Scientist: The target is an ABC transporter domain-containing protein from Eubacteriales, possibly just one domain of it: MKLALIRDLKMYYGDRLLLDIKKLEVFSGDRIGIVGENGVGKTTLIKLLIGEITPEVGNVFLTDSYSYISQEEGFFGNCENGKIKNIFNVPDSYEEYLSGGEKIKIRIAKTLNENKSMIIADEPTSNLDALSIEKLIRELKKYKGSLLVVSHDRNFLDEICNKIVEIENGKINLYKEIYGTKK

The starting design is a 91-residue minibinder: SRLLRDIEEILREFRELLERGDSGEALREARRALRARVPSLSPRARAVQDRLDRLIVSYDAPDADDEIREIARLYAQRALGRIEAIARAEQ

This is the structural model for those sequences.
């Protein structure tokens, strides 16, 4: 089943053509790592997919069965989570005592409980220590749906993804398959 | 509710036009009816309506090929169903 499609996409930043993507497809079972240099358009691509911005040219289609893990939102950012407060019944200072690994594990558990066909994640390891990254890998390996993950962490991508897409000069490079993914 | 009944009627009419093979007309008529007869959508449902509008533009584009039209139709049909689901939940 096709979960996402980008066709003939052009996106500009000022006068510079940032993205020029002929075709990008996401099928059920795809676990795609998106790589590229900083500023090449990785986050812009995610924003286009989830509809935060509209492409200037081309088409973007995304299943409504997805969950999104942004780089910018912490577990307790601007959102007052009623479920968390009900379960723990702890004042705001409780959030200050959670480790990064505990926070990401709770976010992943919430995402898995949504039971969506796809998880889209933007730099999910960028503020995590090695132990927390290891915990994230273990949880994502349990998840049976599709993934679309932006990351610069090669070891992380090798553990959880079965394809790599590189963005270079606005273009998408050939997909690579990664062997050795374990359940 | 009257709003939900209007949406259900629009979806029934949409399905009838689809069965006659008029996918483009079905989409355009559903969009028109939704705007004329259901003006009080919540912000959440209106965001889905805006997505529906963009999907219909993609469907109607002069250079759309069969793949683009089929996907745009499929996602537009899902958007209509989602507007009904949101309206039902917010009732």
């Amino acid at each position: 089943m096709k979960l996402a499609l980008i066709r003939d996409l052009k996106m500009y930043y000022g006068d510079r053509l940032l993205l020029d993507i002929k075709k990008l497809e996401v099928f059920s079972g795809d676990r795609i790592g998106i790589v590229g240099e900083n500023g090449v358009g990785k986050t812009t691509l995610i924003k286009l997919l989830i509809g935060e911005i509209t492409p200037e040219v081309g088409n973007v289609f995304l299943t409504d069965s997805y969950s999104y893990i942004s780089q910018e939102e912490g577990f307790f950012g601007n959102c007052e989570n009623g479920k968390i407060k009900n379960i723990f019944n702890v004042p705001d200072s409780y959030e200050e005592y959670l480790s990064g690994g505990e926070k990401i594990k709770i976010r992943i558990a919430k995402t898995l409980n949504e039971n969506k066909s796809m998880i889209i994640a933007d730099e999910p390891t960028s503020n995590l220590d090695a132990l927390s990254i290891e915990k994230l890998i273990r949880e994502l390996k349990k998840y049976k749906g599709s993934l679309l993950v932006v990351s610069h962490d090669r070891n992380f991508l090798d553990e959880i993804c079965n394809k790599i897409v590189e963005i270079e000069n606005g273009k998408i490079n050939l997909y690579k398959e990664i062997y050795g993914t374990k359940k | 509710s009257r709003l939900l009944r209007d949406i259900e009627e629009i979806l029934r009419e949409f399905r009838e036009l689809l069965e006659r093979g008029d996918s483009g007309e079905a989409l355009r008529e559903a969009r028109r009816a939704l705007r004329a007869r259901v003006p009080s959508l919540s912000p959440r449902a209106r965001a889905v309506q805006d997505r529906l509008d963009r999907l219909i533009v993609s469907y109607d584009a002069p250079d759309a090929d069969d793949e683009i039209r089929e996907i745009a139709r499929l996602y537009a049909q899902r958007a209509l169903g989602r507007i009904e689901a949101i309206a039902r939940a917010e009732q």

Where do they meet?

Colleague: The binder's third and fourth helices cover target strands bearing Leu5, Phe61 and a basic cluster of Lys2, Arg7 and Lys23, beside a loop with Thr63 and Asp64. Every structure and binding effect we discuss is computed, not measured. Each step is compared with the baseline, the best design so far.

Scientist: If I71T/R78E were the only difference from the start, would predicted binding stay the same?

Colleague: No, it would increase, making this the baseline. On helix 4, the smaller Thr71 still touches target Leu5 and Phe61 but loses Lys2. Arg78 had no stable partner, whereas Glu78 hydrogen-bonds to target Thr63 and the Asp64 backbone. Those bonds may outweigh the nearby like charge, though this step cannot separate the substitutions.

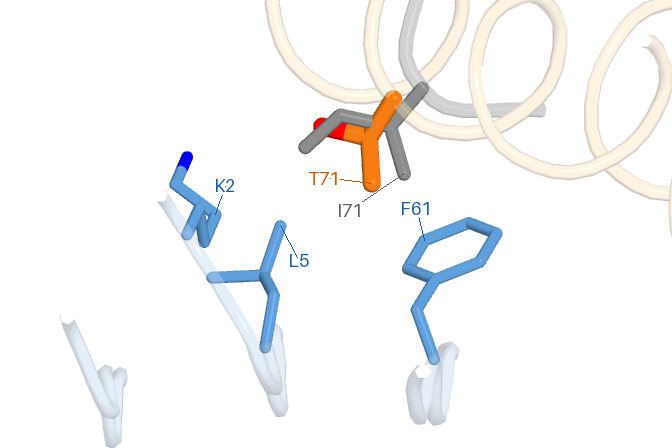
I71T near target Lys2, Leu5 and Phe61, with the old side chain gray, the new one orange and target residues blue. Only one of the repeated predictions is pictured each time, with dashes for its possible hydrogen bonds; only those that persist from model to model count as bonds in the text.

Scientist: Is R51E/E78R predicted to improve on the baseline?

Colleague: No, it is a large step backward, with no reliable pose. Arg51, on helix 3, bonded to the target's Leu62 backbone and formed a salt bridge with its Asp64, which glutamate could repel. Glu78's hydrogen bonds are also given up.

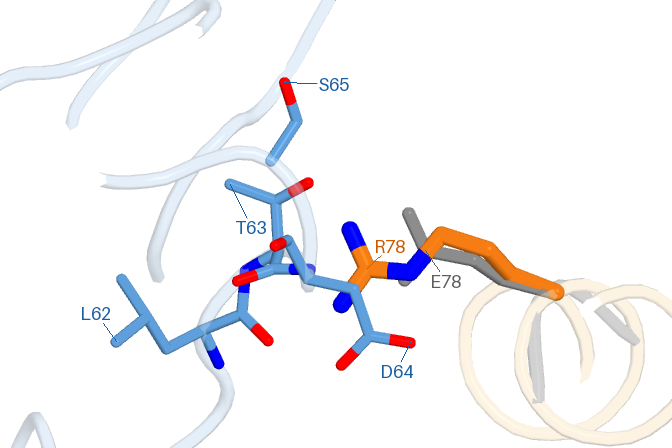
E78R, laid onto the earlier pose, near target Leu62, Thr63, Asp64 and Ser65.

Scientist: What is the predicted effect of E67Y?

Colleague: Negative, strongly so. Glu67, on helix 4, formed salt bridges with target Lys2, Arg7 and Lys23. The variant cannot be placed confidently, probably because a bulky, neutral ring cannot balance that positive charge.

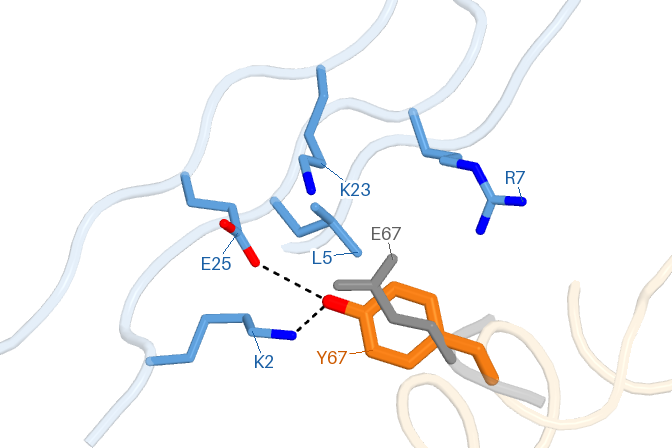
E67Y near target Lys2, Leu5, Arg7, Lys23 and Glu25.

Scientist: With R51Y/E67D/E78I, would modelled binding hold steady?

Colleague: No, it would fall sharply, leaving the pose uncertain. Tyrosine lacks Arg51's charge, aspartate shortens the reach toward the target's basic cluster, and isoleucine cannot make Glu78's side-chain hydrogen bonds. Any of these could contribute.

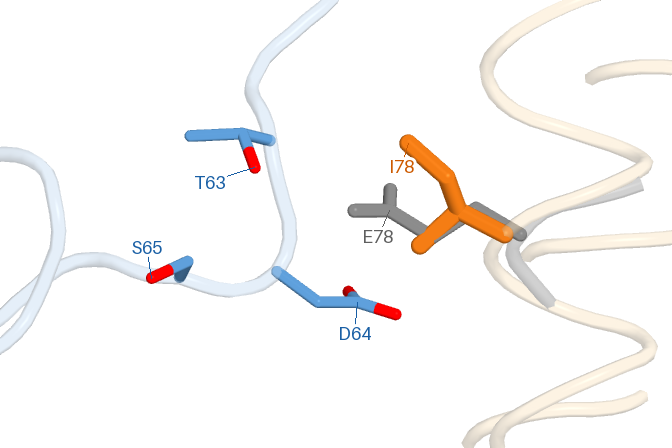
E78I, laid onto the earlier pose, near target Thr63, Asp64 and Ser65.

Scientist: Do the predictions favor D65S/I68M/E78R over the baseline?

Colleague: No, it fares far worse, and no convincing arrangement emerges. The binder's loop residue Asp65 paired with target Arg7, while Ile68 on helix 4 nestled against target Arg7, Asn59 and Phe61. Losing that charge, reshaping that fit and removing Glu78 are all possible causes.

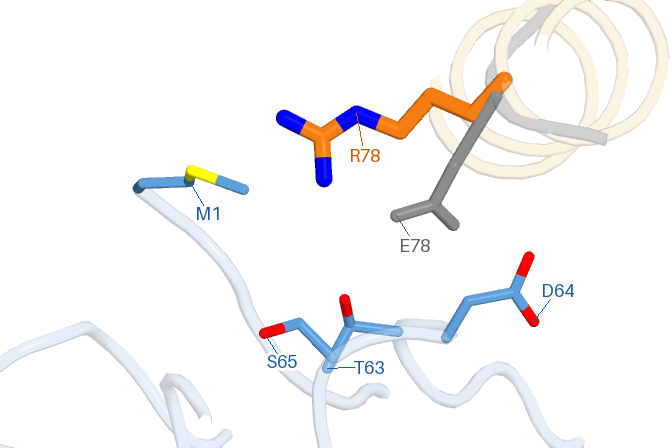
E78R, laid onto the earlier pose, near target Met1, Thr63, Asp64 and Ser65.

Scientist: What is the computed effect of A72R/Y75I?

Colleague: Negative, with an unresolved pose. On helix 4, Ala72 sat against target Phe61, where arginine may be too large. Tyr75 covered target Phe61, Leu62 and Thr63 and bonded to the backbone of target Lys2 and Leu3. Isoleucine offers neither the ring nor the hydroxyl.

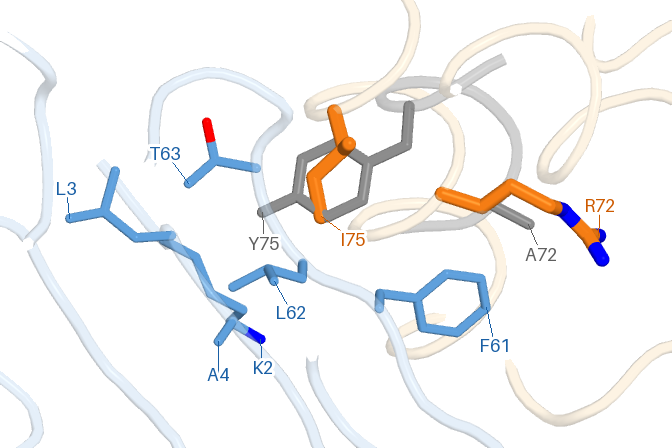
Y75I and A72R near target Lys2, Leu3, Ala4, Phe61, Leu62 and Thr63.

Scientist: Would Y75F/E78G/A79L leave predicted binding unchanged?

Colleague: No, it would rise greatly, and all three substitutions enter the baseline. Phe75 trades tyrosine's backbone bonds for close contact with target Lys2 and Leu3, keeping its other neighbors. Leu79 reaches target Asp64, which alanine did not, and Thr71 gains a hydrogen bond to target Lys2. Gly78 has no lasting contact. Better packing may explain the gain, but no single substitution can take credit.

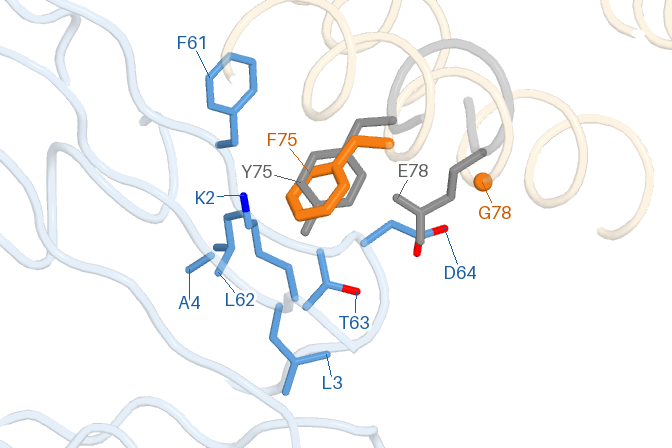
Y75F and E78G near target Lys2, Leu3, Ala4, Phe61, Leu62, Thr63 and Asp64.

Scientist: Is R51E/F75Y expected to be an improvement?

Colleague: No, a major setback, without a dependable pose. Arg51 now rests against target Asp64, so glutamate would put acid beside acid. Tyr75 adds a hydroxyl where Phe75 fitted, but earlier baselines accommodated tyrosine, so I suspect the charge reversal, without proof.

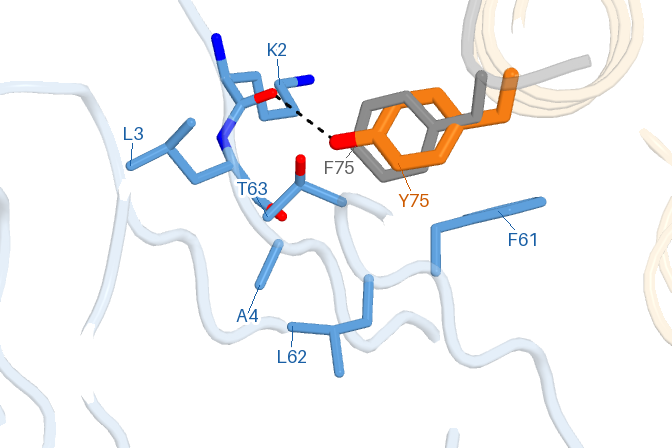
F75Y near target Lys2, Leu3, Ala4, Phe61, Leu62 and Thr63.

Scientist: How would you sum up the predicted effect of E67S?

Colleague: Strongly negative. Ser67 manages a hydrogen bond to target Arg7, but the salt bridges and the contact with target Leu5 disappear. Since small serine and large tyrosine both do badly, the missing charge is the likely cause, even with acidic target Glu25 nearby.

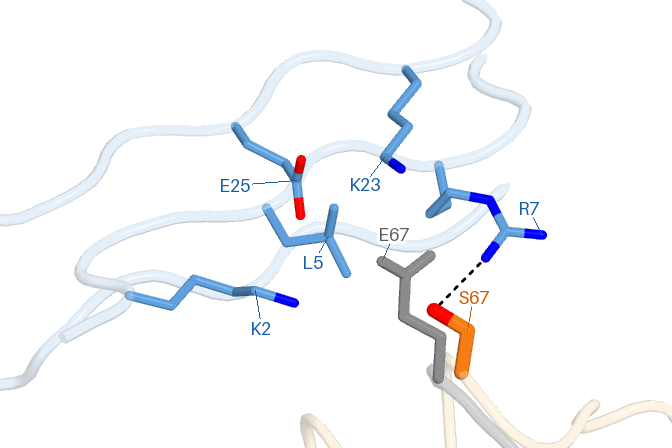
E67S near target Lys2, Leu5, Arg7, Lys23 and Glu25.

Scientist: If E67D/I68T were the only difference, would computed binding stay level?

Colleague: No, it would drop steeply, and the placement becomes unreliable. Aspartate keeps Glu67's charge but may not span the target's basic cluster. Threonine offers target Phe61 less hydrophobic surface than Ile68 did. Either could be responsible.

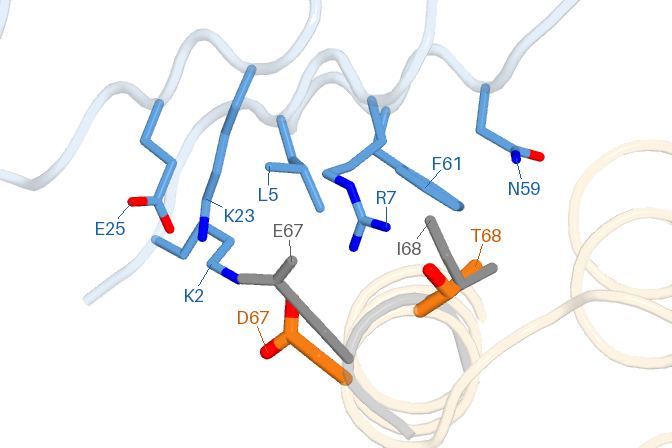
E67D and I68T, laid onto the earlier pose, near target Lys2, Leu5, Arg7, Lys23, Glu25, Asn59 and Phe61.

Scientist: Does R44K/G78L beat the baseline in the predictions?

Colleague: No, they are roughly equal, so the baseline stays. Neither arginine nor lysine at position 44, on helix 3, holds onto the target. Leu78 touches target Met1 where glycine had no partner, apparently to little benefit.

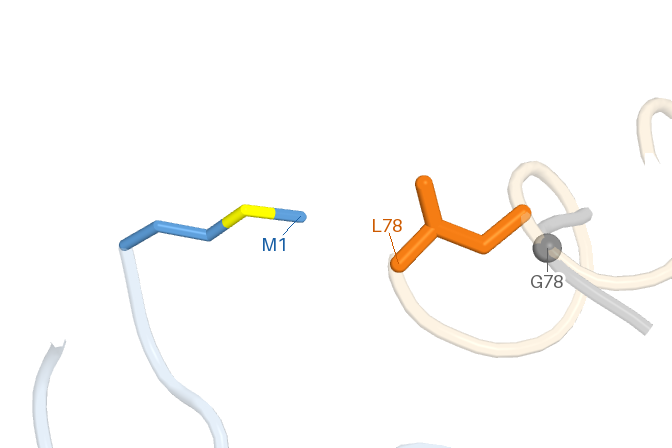
G78L near target Met1.

Scientist: What effect is predicted for R44W/I68T/A72L?

Colleague: A heavily negative one, with no trustworthy pose. Arg44 had no steady partner, so the contacts say little about tryptophan there. Ile68 and Ala72 both met target Phe61, and shrinking one while enlarging the other may spoil that fit.

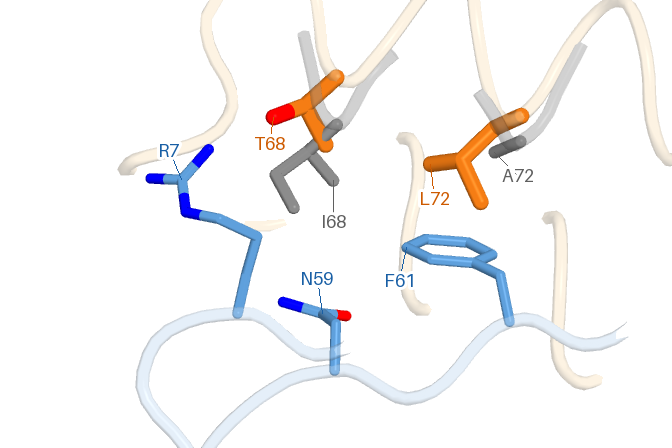
I68T and A72L, laid onto the earlier pose, near target Arg7, Asn59 and Phe61.

Scientist: Would R51L/A72Y keep modelled binding where it is?

Colleague: No, it would decrease greatly, and the binder's position is again unclear. Leucine removes Arg51's positive charge beside target Asp64, and tyrosine may crowd target Phe61, where Ala72 sat snugly.

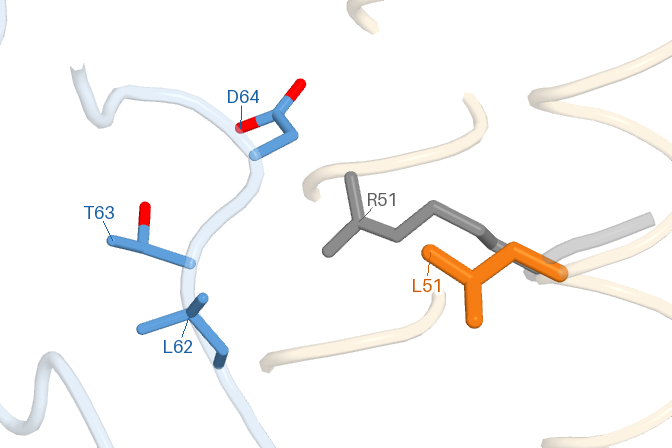
R51L, laid onto the earlier pose, near target Leu62, Thr63 and Asp64.

Scientist: Is G78E a predicted improvement?

Colleague: Yes, and it becomes the baseline. Where glycine made no contact, Glu78 lies against target Thr63 and Asp64, hydrogen-bonding to the former and to the latter's backbone. Glutamate also generally suits helices better. This isolated substitution suggests that the earlier large gain came despite Gly78.

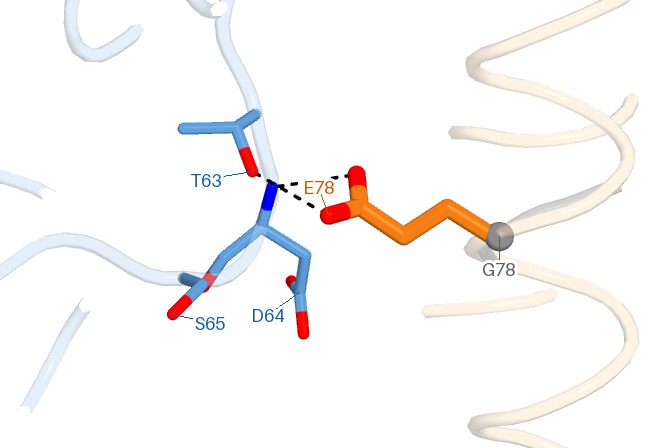
G78E near target Thr63, Asp64 and Ser65.

Scientist: What is the expected effect of T71M?

Colleague: Neutral, so Thr71 stays. Methionine keeps the contacts with target Leu5 and Phe61 and leans on target Lys2 instead of hydrogen-bonding to it, while Phe75 loses touch with that lysine. The gains and losses seem to cancel.

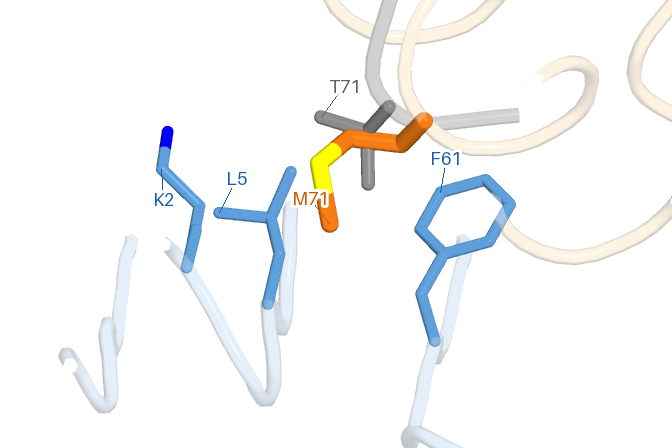
T71M near target Lys2, Leu5 and Phe61.

Scientist: With E78G/R82E, would predicted binding remain the same?

Colleague: No, it would decrease. Gly78 forfeits the hydrogen bonds to the target loop. Farther along helix 4, Arg82 formed a salt bridge with target Asp64, despite nearby target Lys116, whereas Glu82 sets a like charge beside that aspartate. Glycine already trails glutamate at 78, so the share due to R82E is uncertain.

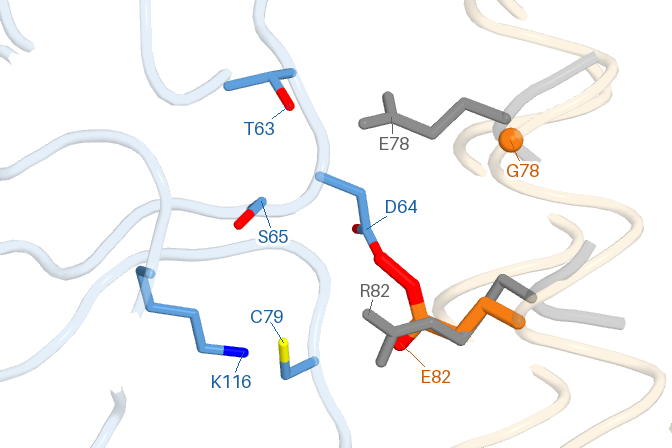
E78G and R82E near target Thr63, Asp64, Ser65, Cys79 and Lys116.

Scientist: Which design is best overall?

Colleague: The one carrying I71T/Y75F/R78E/A79L, predicted to bind far better than the start, with a confidently modelled interface: SRLLRDIEEILREFRELLERGDSGEALREARRALRARVPSLSPRARAVQDRLDRLIVSYDAPDADDEIRETARLFAQELLGRIEAIARAEQ

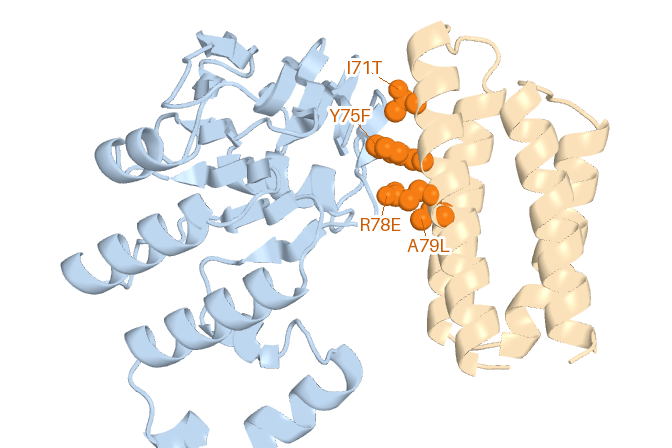
The whole final complex, with the target pale blue, the binder pale orange and side chains that differ from the start as orange spheres.

Scientist: So what does this target want from a binder?

Colleague: The predictions favor a close fit around target Phe61, supplied by binder Leu55, Ile68, a small Ala72 and an aromatic Phe75, with Ser58 hydrogen-bonding to target Asn59. Position 71 accepts threonine or methionine.

They also favor matched charges on either side. Binder Glu67 faces the basic cluster, supported by Asp65. At the target's Thr63 and Asp64 loop, binder Glu78 supplies hydrogen bonds, Leu79 adds contact, and Arg51 and Arg82 pair with the aspartate.

The clearest thing to avoid is removing the charge at binder position 67, and glycine at 78 is a missed opportunity. Shortening Glu67, replacing Ile68, enlarging Ala72 and swapping out Arg51 or Arg82 also look unfavorable, though those warnings rest only on combined substitutions.